The target was a fungal protein containing a thiamine-binding domain, and the sequence used may cover just one domain of it.

Target sequence: MVCTLPCLADVCVIPIGTGSASVSDEVTLVTRLAQQSPLHTVLHSAGTTIEGPWNEVMELIGQFHEALHKSGVVRIQSDIRVGTRTDKSQSPEDKVNIVKKKLAQAQNE

The binder was an antibody Fv, with VH and VL each numbered sequentially along the chain.

Starting design: VH: EVQLVQSGAEVKKPGSSVKVSCKASGGTLNNDAVSWVRQAPGQGLEWMGGIQFIFAVTNYAQKFQGRVTITADESTSTAYMELSSLRSEDTAVYYCARRDTQSNAFASWGQGTLVTVSS VL: NFMLTQPHSVSESPGKTVTISCTRSSGEGQLYFVYWYQQRPGSAPTTVIYRNDNRLSGVPDRFSGSIDSSSNSASLTISGLKTEDEADYYCQSSIVKLKSRVFGGGTKLTVL

Folding the sequences together gives this model.
């Protein structure tokens, strides 16, 4: 049985041994793959946030690794933080929007 | 603001092919995906396929697999859809649509290209 | 693969509220991200709602979207109906594994 549990994943893909201190080409590649996915993706300073069913989110992360290996990266590590909940849906923007609403309410009080 | 301008209407015979172009102005398509959606007279919208520019990765609806070819020319910010072995049922308005990065929706649509297949 | 089923037509009077449904066909899998498009006669579609319940910039707040996992369906709700809302409305979702898009059959909204 394939796991389709809705999740919100925050992923940082770390190319290793590229011969350069800069990883901007690798980050650009991953970001474009994320943006082209039907899943909801948001780029931020620490990585990429992906919302969707578990199996599809993990498949997309796998595709990041595949694309980078095809581009010549030999070794890749990813730091992945995954959250799930069953009482309501949540998106990357919902977390930020909730804080913004609370801050605006506090200022008006 | 990216505007999508499509090539003009075409009249084709059964068995032939048509190639419709979709050019972006006011921006580029190099970070975007472009989809092709058609609409037969009096009918609904039907997704045909799409292409992501950076990798030239195409995905086609199963119904059109083998008959549709979607390509892109990044240097001119132009996407193309070619449909072969045309039949009268392929008479439709063909739209291109750009997937917006933030909304992940078809946020920009071309004006449509009428393709008429008649003998 | 799955299908999205919409009512063929709906009608309602100006000032009233209408809801257009969009149901994913039976089988395995959940309707996850739903988009809504408005198409007036002779025009290209325009986006109204993205990712279930977000309005695109410039869309009046009388348009709202929702999703119901228990019935595997989505809804577009238009309150305070105006004659300019008369159009065809399409829902759309995705088959993520195939990177494919699926449209509903469309709903003709008549404002009487």
């Amino acid at each position: 049985m394939v796991c389709t549990l809705p999740c919100l994943a925050d992923v940082c893909v770390i190319p290793i041994g590229t011969g350069s201190a800069s990883v901007s080409d690798e980050v650009t590649l991953v970001t474009r793959l994320a943006q082209q996915s039907p899943l909801h993706t948001v780029l931020h300073s620490a990585g990429t946030t992906i919302e969707g069913p578990w199996n599809e989110v993990m498949e997309l992360i796998g595709q990041f690794h595949e694309a980078l290996h095809k581009s010549g990266v030999v070794r890749i590590q990813s730091d992945i933080r995954v959250g799930t909940r069953t009482d309501k849906s949540q998106s990357p923007e919902d977390k930020v929007n909730i804080v913004k609403k609370k801050l605006a309410q506090a200022q008006n009080e | 603001e990216v505007q999508l301008v499509q090539s003009g209407a075409e009249v084709k015979k059964p068995g032939s092919s048509v190639k419709v172009s979709c050019k972006a102005s006011g921006g580029t398509l190099n970070n975007d995906a472009v989809s092709w959606v058609r609409q037969a007279p009096g009918q609904g919208l039907e997704w045909m396929g799409g292409i992501q520019f950076i990798f030239a990765v195409t995905n086609y609806a199963q119904k059109f697999q083998g008959r549709v070819t979607i390509t892109a020319d990044e240097s001119t910010s132009t996407a193309y859809m070619e449909l072969s072995s045309l039949r009268s049922e392929d008479t439709a308005v063909y739209y291109c649509a750009r997937r917006d990065t933030q909304s992940n929706a078809f946020a920009s649509w071309g004006q449509g290209t009428l393709v008429t297949v008649s003998s | 693969n799955f299908m999205l089923t919409q009512p063929h037509s709906v009608s309602e009077s100006p000032g009233k509220t209408v809801t257009i449904s969009c149901t994913r066909s039976s089988g395995e899998g959940q309707l996850y991200f739903v988009y809504w498009y408005q198409q007036r006669p002779g025009s290209a579609p325009t986006t109204v709602i993205y990712r279930n319940d977000n309005r695109l910039s410039g869309v009046p707040d009388r348009f709202s979207g929702s999703i119901d996992s228990s019935s595997n369906s989505a809804s577009l709700t238009i309150s305070g109906l105006k004659t300019e809302d008369e159009a065809d409305y399409y829902c759309q979702s995705s088959i993520v594994k195939l990177k494919s898009r699926v449209f509903g059959g469309g709903t003709k909204l008549t404002v009487l």

The site on the target ran from a helix bearing R32, Q35 and Q36, through a loop containing P38 and L39, onto strands carrying H40 and E51. A second helix, with E56, E59 and L60, lay alongside. All structures and outcomes described here were computed from a structural model and, though plausible, were not verified by experiment.

In step 1, VL F33H with VL R51S left the predicted hold on the target looser than in the starting design. The pair made an aromatic ring more polar and removed a long, positively charged side chain. Neither design could be placed reliably on the target, so contacts could not explain the loss, and the start remained the running best.

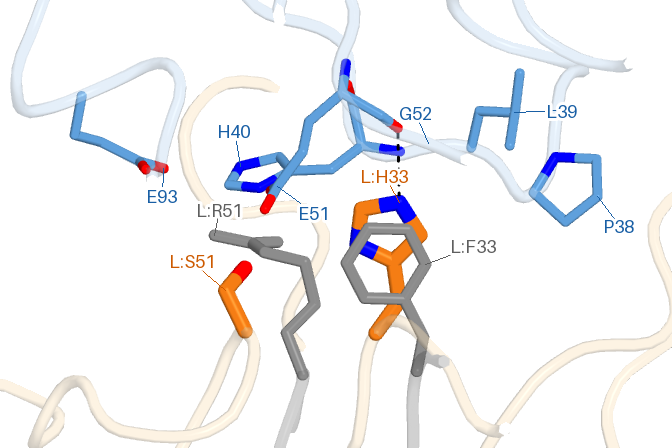
VL F33H and VL R51S are shown near target H40, E51 and E93, with old side chains gray, new ones orange and target residues blue. Only one of the repeated predictions is pictured each time, with dashes for its possible hydrogen bonds; the text counts only contacts that most of the models share.

Had the step 2 edit, VL R51L, been adopted, the target would have been held more weakly, according to the model. Leucine kept some of arginine's bulk but none of its charge. The charge may have mattered, but the binding geometry was still uncertain. The edit was dropped.

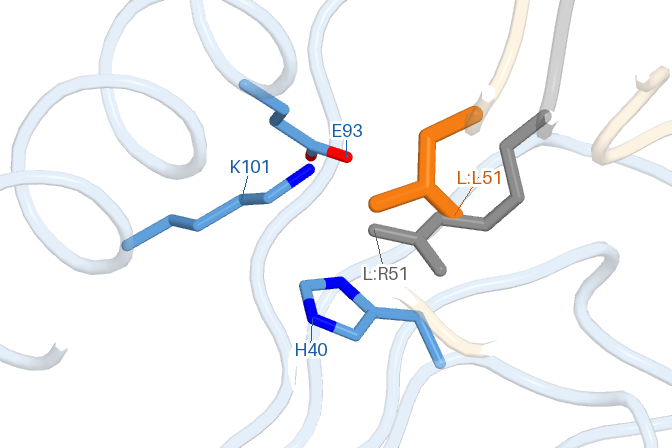
VL R51L is shown with target H40, E93 and K101.

Step 3 combined VL Y32R and VL V96T, which seemed to hurt predicted binding. An aromatic ring in CDR-L1 became a charged chain, and a small hydrophobic residue in CDR-L3 became a polar one of similar shape. With no dependable pose, the cause stayed unclear, and neither edit was kept.

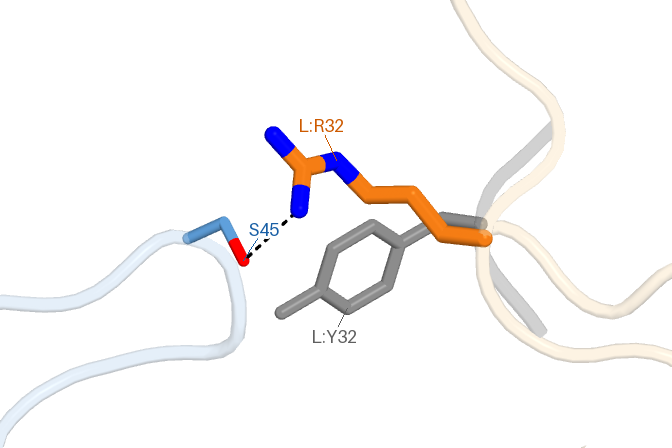
VL Y32R is shown near target S45, with the old binder laid onto the new pose.

In step 4, VL V96F, when placed in the running best, shifted modelled binding very favorably. With valine the binder had no settled position, whereas the phenylalanine nestled against target P38, L39, E56, E59 and L60. Proline, the two leucines and the carbon stems of the glutamates offered a largely nonpolar surface between loop and helix. The ring probably anchored the binder by filling a space that valine was too short to span. This variant became the running best.

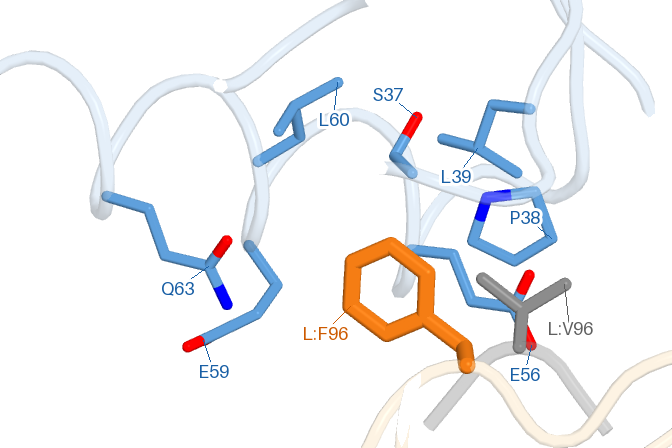
VL V96F is shown among target P38, L39, E56, E59 and L60.

The predicted effect of VL Q30V on binding, in step 5, was positive. Glutamine had only grazed target T4, while valine rested against both T4 and P53. A compact nonpolar side chain plausibly suited the threonine methyl group and proline ring better than a flexible amide did. Elsewhere, VL R51 gained a salt bridge to target E93. The edit was carried forward alongside VL V96F.

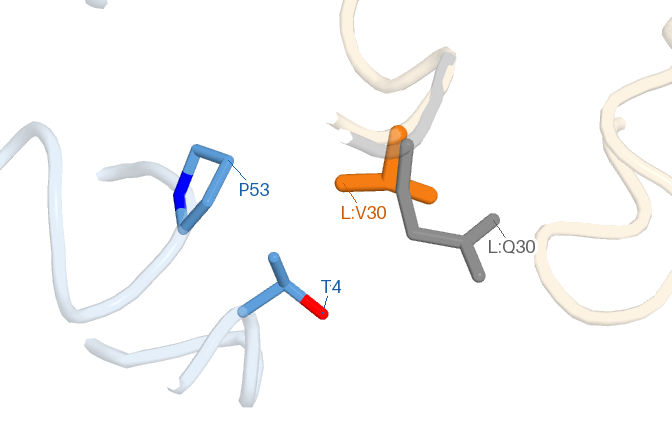
VL Q30V is shown beside target T4 and P53.

In step 6, VL F33Y left the computed hold far looser than that of the running best. Phenylalanine had lain against target L39, H40, E51 and G52. Tyrosine made a hydrogen bond to E51 but touched none of the other three, and VH Q52 lost its hydrogen bonds to target R32 and Q35. Accommodating the hydroxyl probably displaced the ring, at a cost that new contacts from VH F55 and VH N59 did not repay. Phenylalanine stayed.

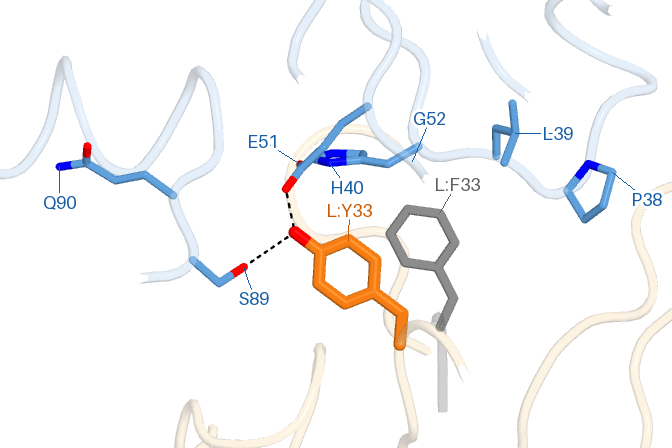
VL F33Y is shown with target L39, H40, E51 and G52.

Had VL Y32L and VL S94K been adopted in step 7, the expected grip on the target would have been much weaker. VL Y32 had covered target P6, E51, G52 and P53 while hydrogen bonding to E51, and VL S94 had sat against target P38. The variant could no longer be positioned with confidence. Losing the broad ring, crowding the proline with lysine, or both could have been responsible, and the pair was discarded.

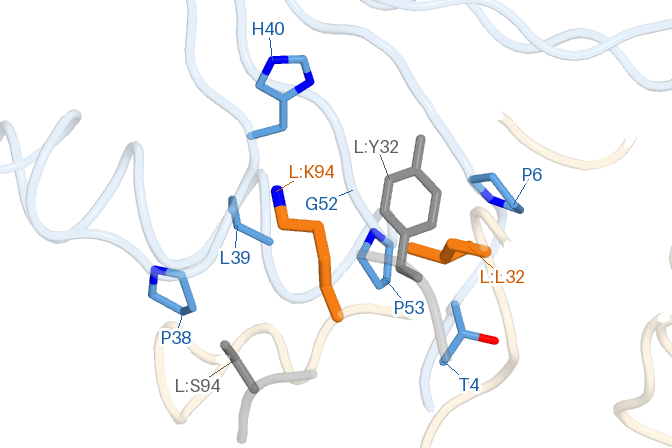
VL Y32L and VL S94K are shown near target P6, P38, G52 and P53.

Step 8 tried VL R51Y, which appeared to harm binding in the model. Tyrosine preserved the packing and hydrogen bond with target H40 and added both with target E51, but gave up arginine's salt bridge to target E93. The contacts of VH CDR-H2 also rearranged. Together with the leucine result in step 2, this suggested that positive charge suited this acidic neighborhood. Arginine was retained.

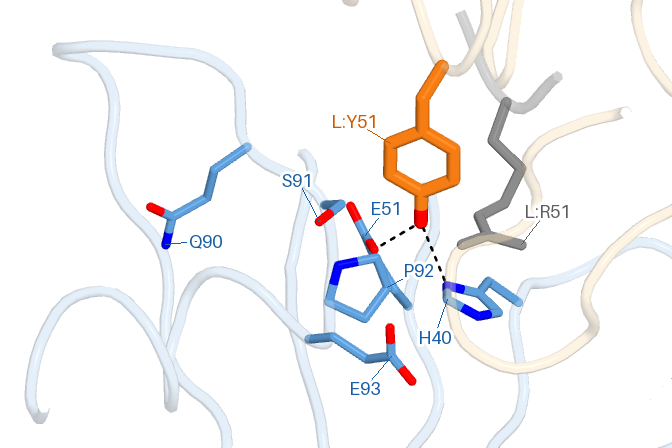
VL R51Y is shown with target H40, E51 and E93.

In step 9, placing VL I95D in the running best shifted predicted binding sharply for the worse. Both side chains merely brushed target P38, so direct contact explained little. Farther away, VH Q52 lost its hydrogen bonds to target R32 and Q35, and VH N104 lost its bond to the backbone of target L39. The isoleucine may have supported the loop presenting VL F96, a job poorly suited to a charged aspartate. The edit was set aside.

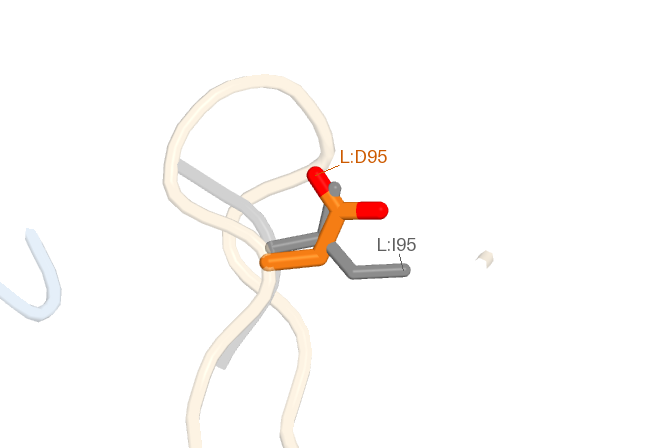
VL I95D is shown with no target residue close enough to be drawn.

The computed effect of VH N104L with VL F96G, in step 10, was strongly negative for binding. A leucine side chain could not make asparagine's hydrogen bond to the backbone of target L39, and glycine removed the whole ring seated between target P38 and L60. No reliable pose remained. Step 4 made the missing ring a natural suspect, but the two edits were not tested separately, and neither was kept.

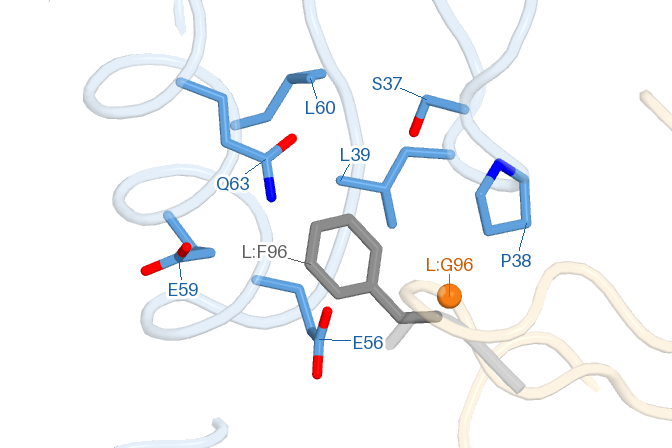
VL F96G is shown with target P38, L39, E56, E59 and L60.

In step 11, VL S94R left the modelled hold much looser than in the running best. Serine had fitted against target P38, and with arginine the binder lost its well-defined placement. As in step 7, a long cationic residue had replaced a small one, this time with no accompanying edit. The likeliest reading was that there was little room beside the proline, although charge could also have contributed. Serine stayed.

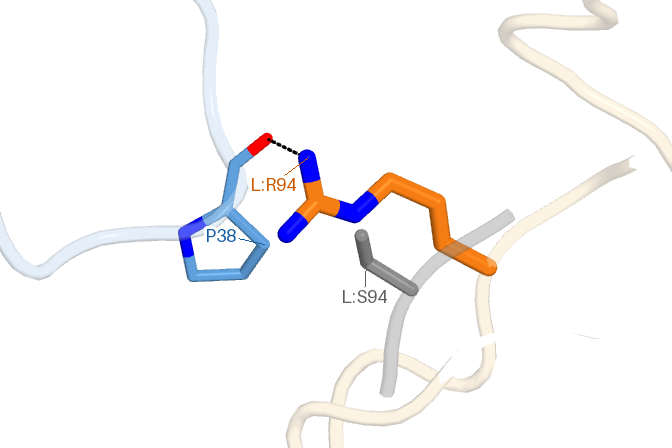
VL S94R is shown next to target P38.

Had VH Q52V been adopted in step 12, the target would have been held about equally tightly, by prediction. Glutamine had hydrogen bonded to target Q35 and the backbone of R32. Valine lost both bonds but still leaned on target Q35 and Q36. Meanwhile VH N59 gained a hydrogen bond to target Q36, VL R101 reached target P38, and VL V30 slipped off target P53. Gains and losses apparently balanced, perhaps because exposed hydrogen bonds compete with water and often add little. The running best was unchanged.

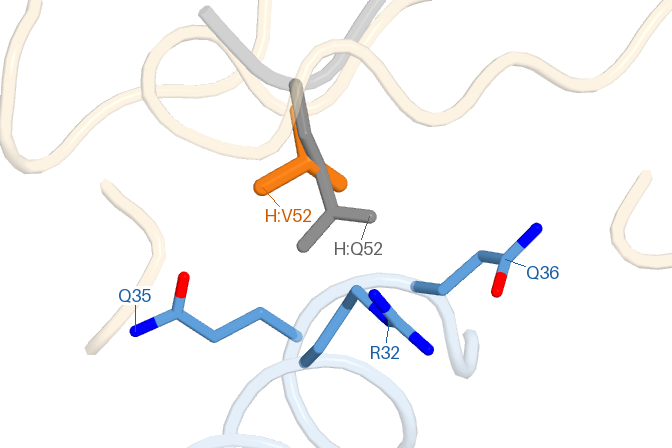
VH Q52V is shown against target R32, Q35 and Q36.

Step 13 paired VH Q102N with VL F33Y, which seemed to damage predicted binding severely. VH Q102 had bonded through its backbone to target H40, whereas the asparagine lay against target E93 in a shifted pose. The tyrosine again traded broad packing for contact with target E51 alone, and VH Q52 again lost its hydrogen bonds. Since VL F33Y had been very costly by itself, the part played by VH Q102N was unclear. Both edits were dropped.

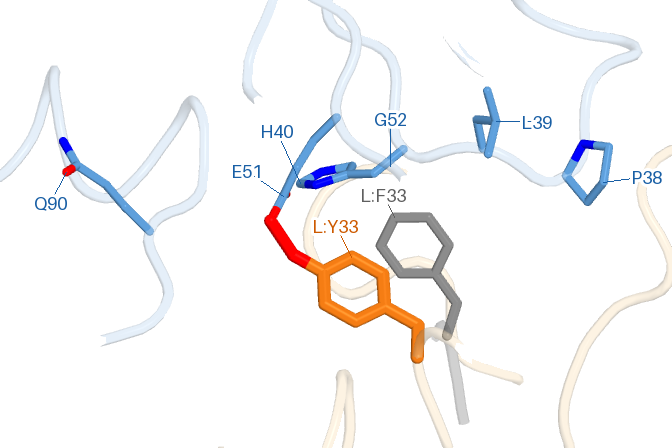
VL F33Y is shown near target P38, L39, H40, E51 and G52.

In step 14, VH Q52A, when introduced into the running best, moved computed binding unfavorably. Alanine kept contact with target Q35 but lost the packing against Q36 and both of glutamine's hydrogen bonds. Valine had given up the same bonds without penalty, which suggested that the position needed some bulk against the helix more than it needed an amide. The edit was not carried forward.

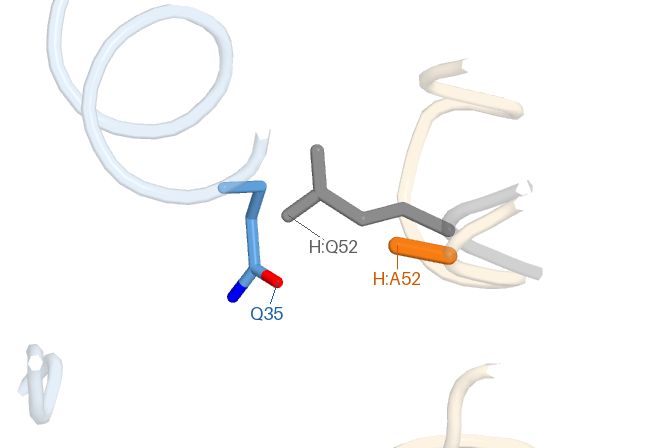
VH Q52A is shown beside target Q35, with the old binder laid onto the new pose.

The predicted effect of VH Q52V with VL N54K on binding, in step 15, was positive. Valine gave up glutamine's hydrogen bonds and rested on target Q35. Around it, VH F55 reached target T31, and VH T58 and VH N59 gained hydrogen bonds with target Q36, while VH R99 lost one to target Q35. VL N54 had made no lasting contact, and the lysine only skimmed target S91 and D94. Because valine alone had been neutral, the gain pointed to the lysine or to the combination. So light a touch explained little, though attraction to the acidic target residues E93 and D94 was plausible. Both edits were kept.

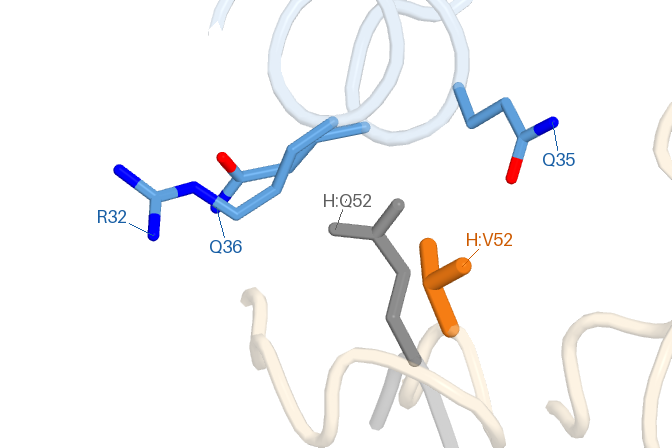
VH Q52V is shown with target R32, Q35 and Q36.

The step 15 variant was the best overall. It carried VH Q52V, VL Q30V, VL N54K and VL V96F, ranked far above the start, and had a confidently predicted interface.

Final design: VH: EVQLVQSGAEVKKPGSSVKVSCKASGGTLNNDAVSWVRQAPGQGLEWMGGIVFIFAVTNYAQKFQGRVTITADESTSTAYMELSSLRSEDTAVYYCARRDTQSNAFASWGQGTLVTVSS VL: NFMLTQPHSVSESPGKTVTISCTRSSGEGVLYFVYWYQQRPGSAPTTVIYRNDKRLSGVPDRFSGSIDSSSNSASLTISGLKTEDEADYYCQSSIFKLKSRVFGGGTKLTVL

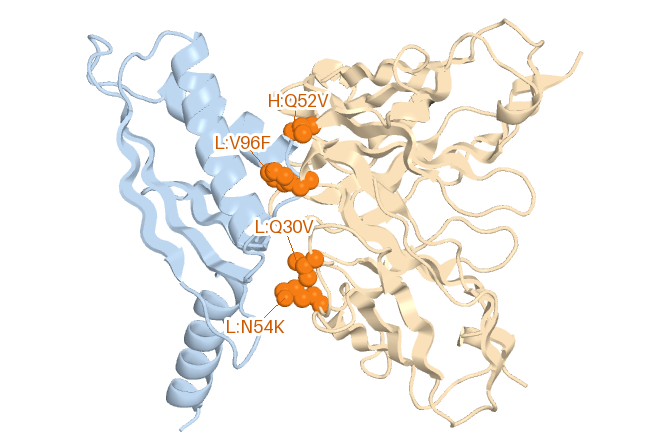
The whole final complex is shown with the target pale blue, the binder pale orange and the side chains that differ from the start as orange spheres.

Against this target, the predictions favored an interface built around VL aromatic rings. The clearest preferences were for phenylalanine at VL 96, against target P38, L39 and L60, and at VL 33, across target L39, H40, E51 and G52. VL Y32 covered the adjoining strand surface, although it was never edited alone. Around these rings, the model preferred a compact nonpolar residue at VL 30, arginine at VL 51 near target E51 and E93, and possibly lysine at VL 54. VH CDR-H2 lined the target helix from T28 to Q36, with either valine or glutamine serving at VH 52. The predictions disfavored adding a hydroxyl at VL 33, removing the charge at VL 51, placing a long cationic side chain at VL 94 or aspartate at VL 95, and using small residues at VL 96 or alanine at VH 52.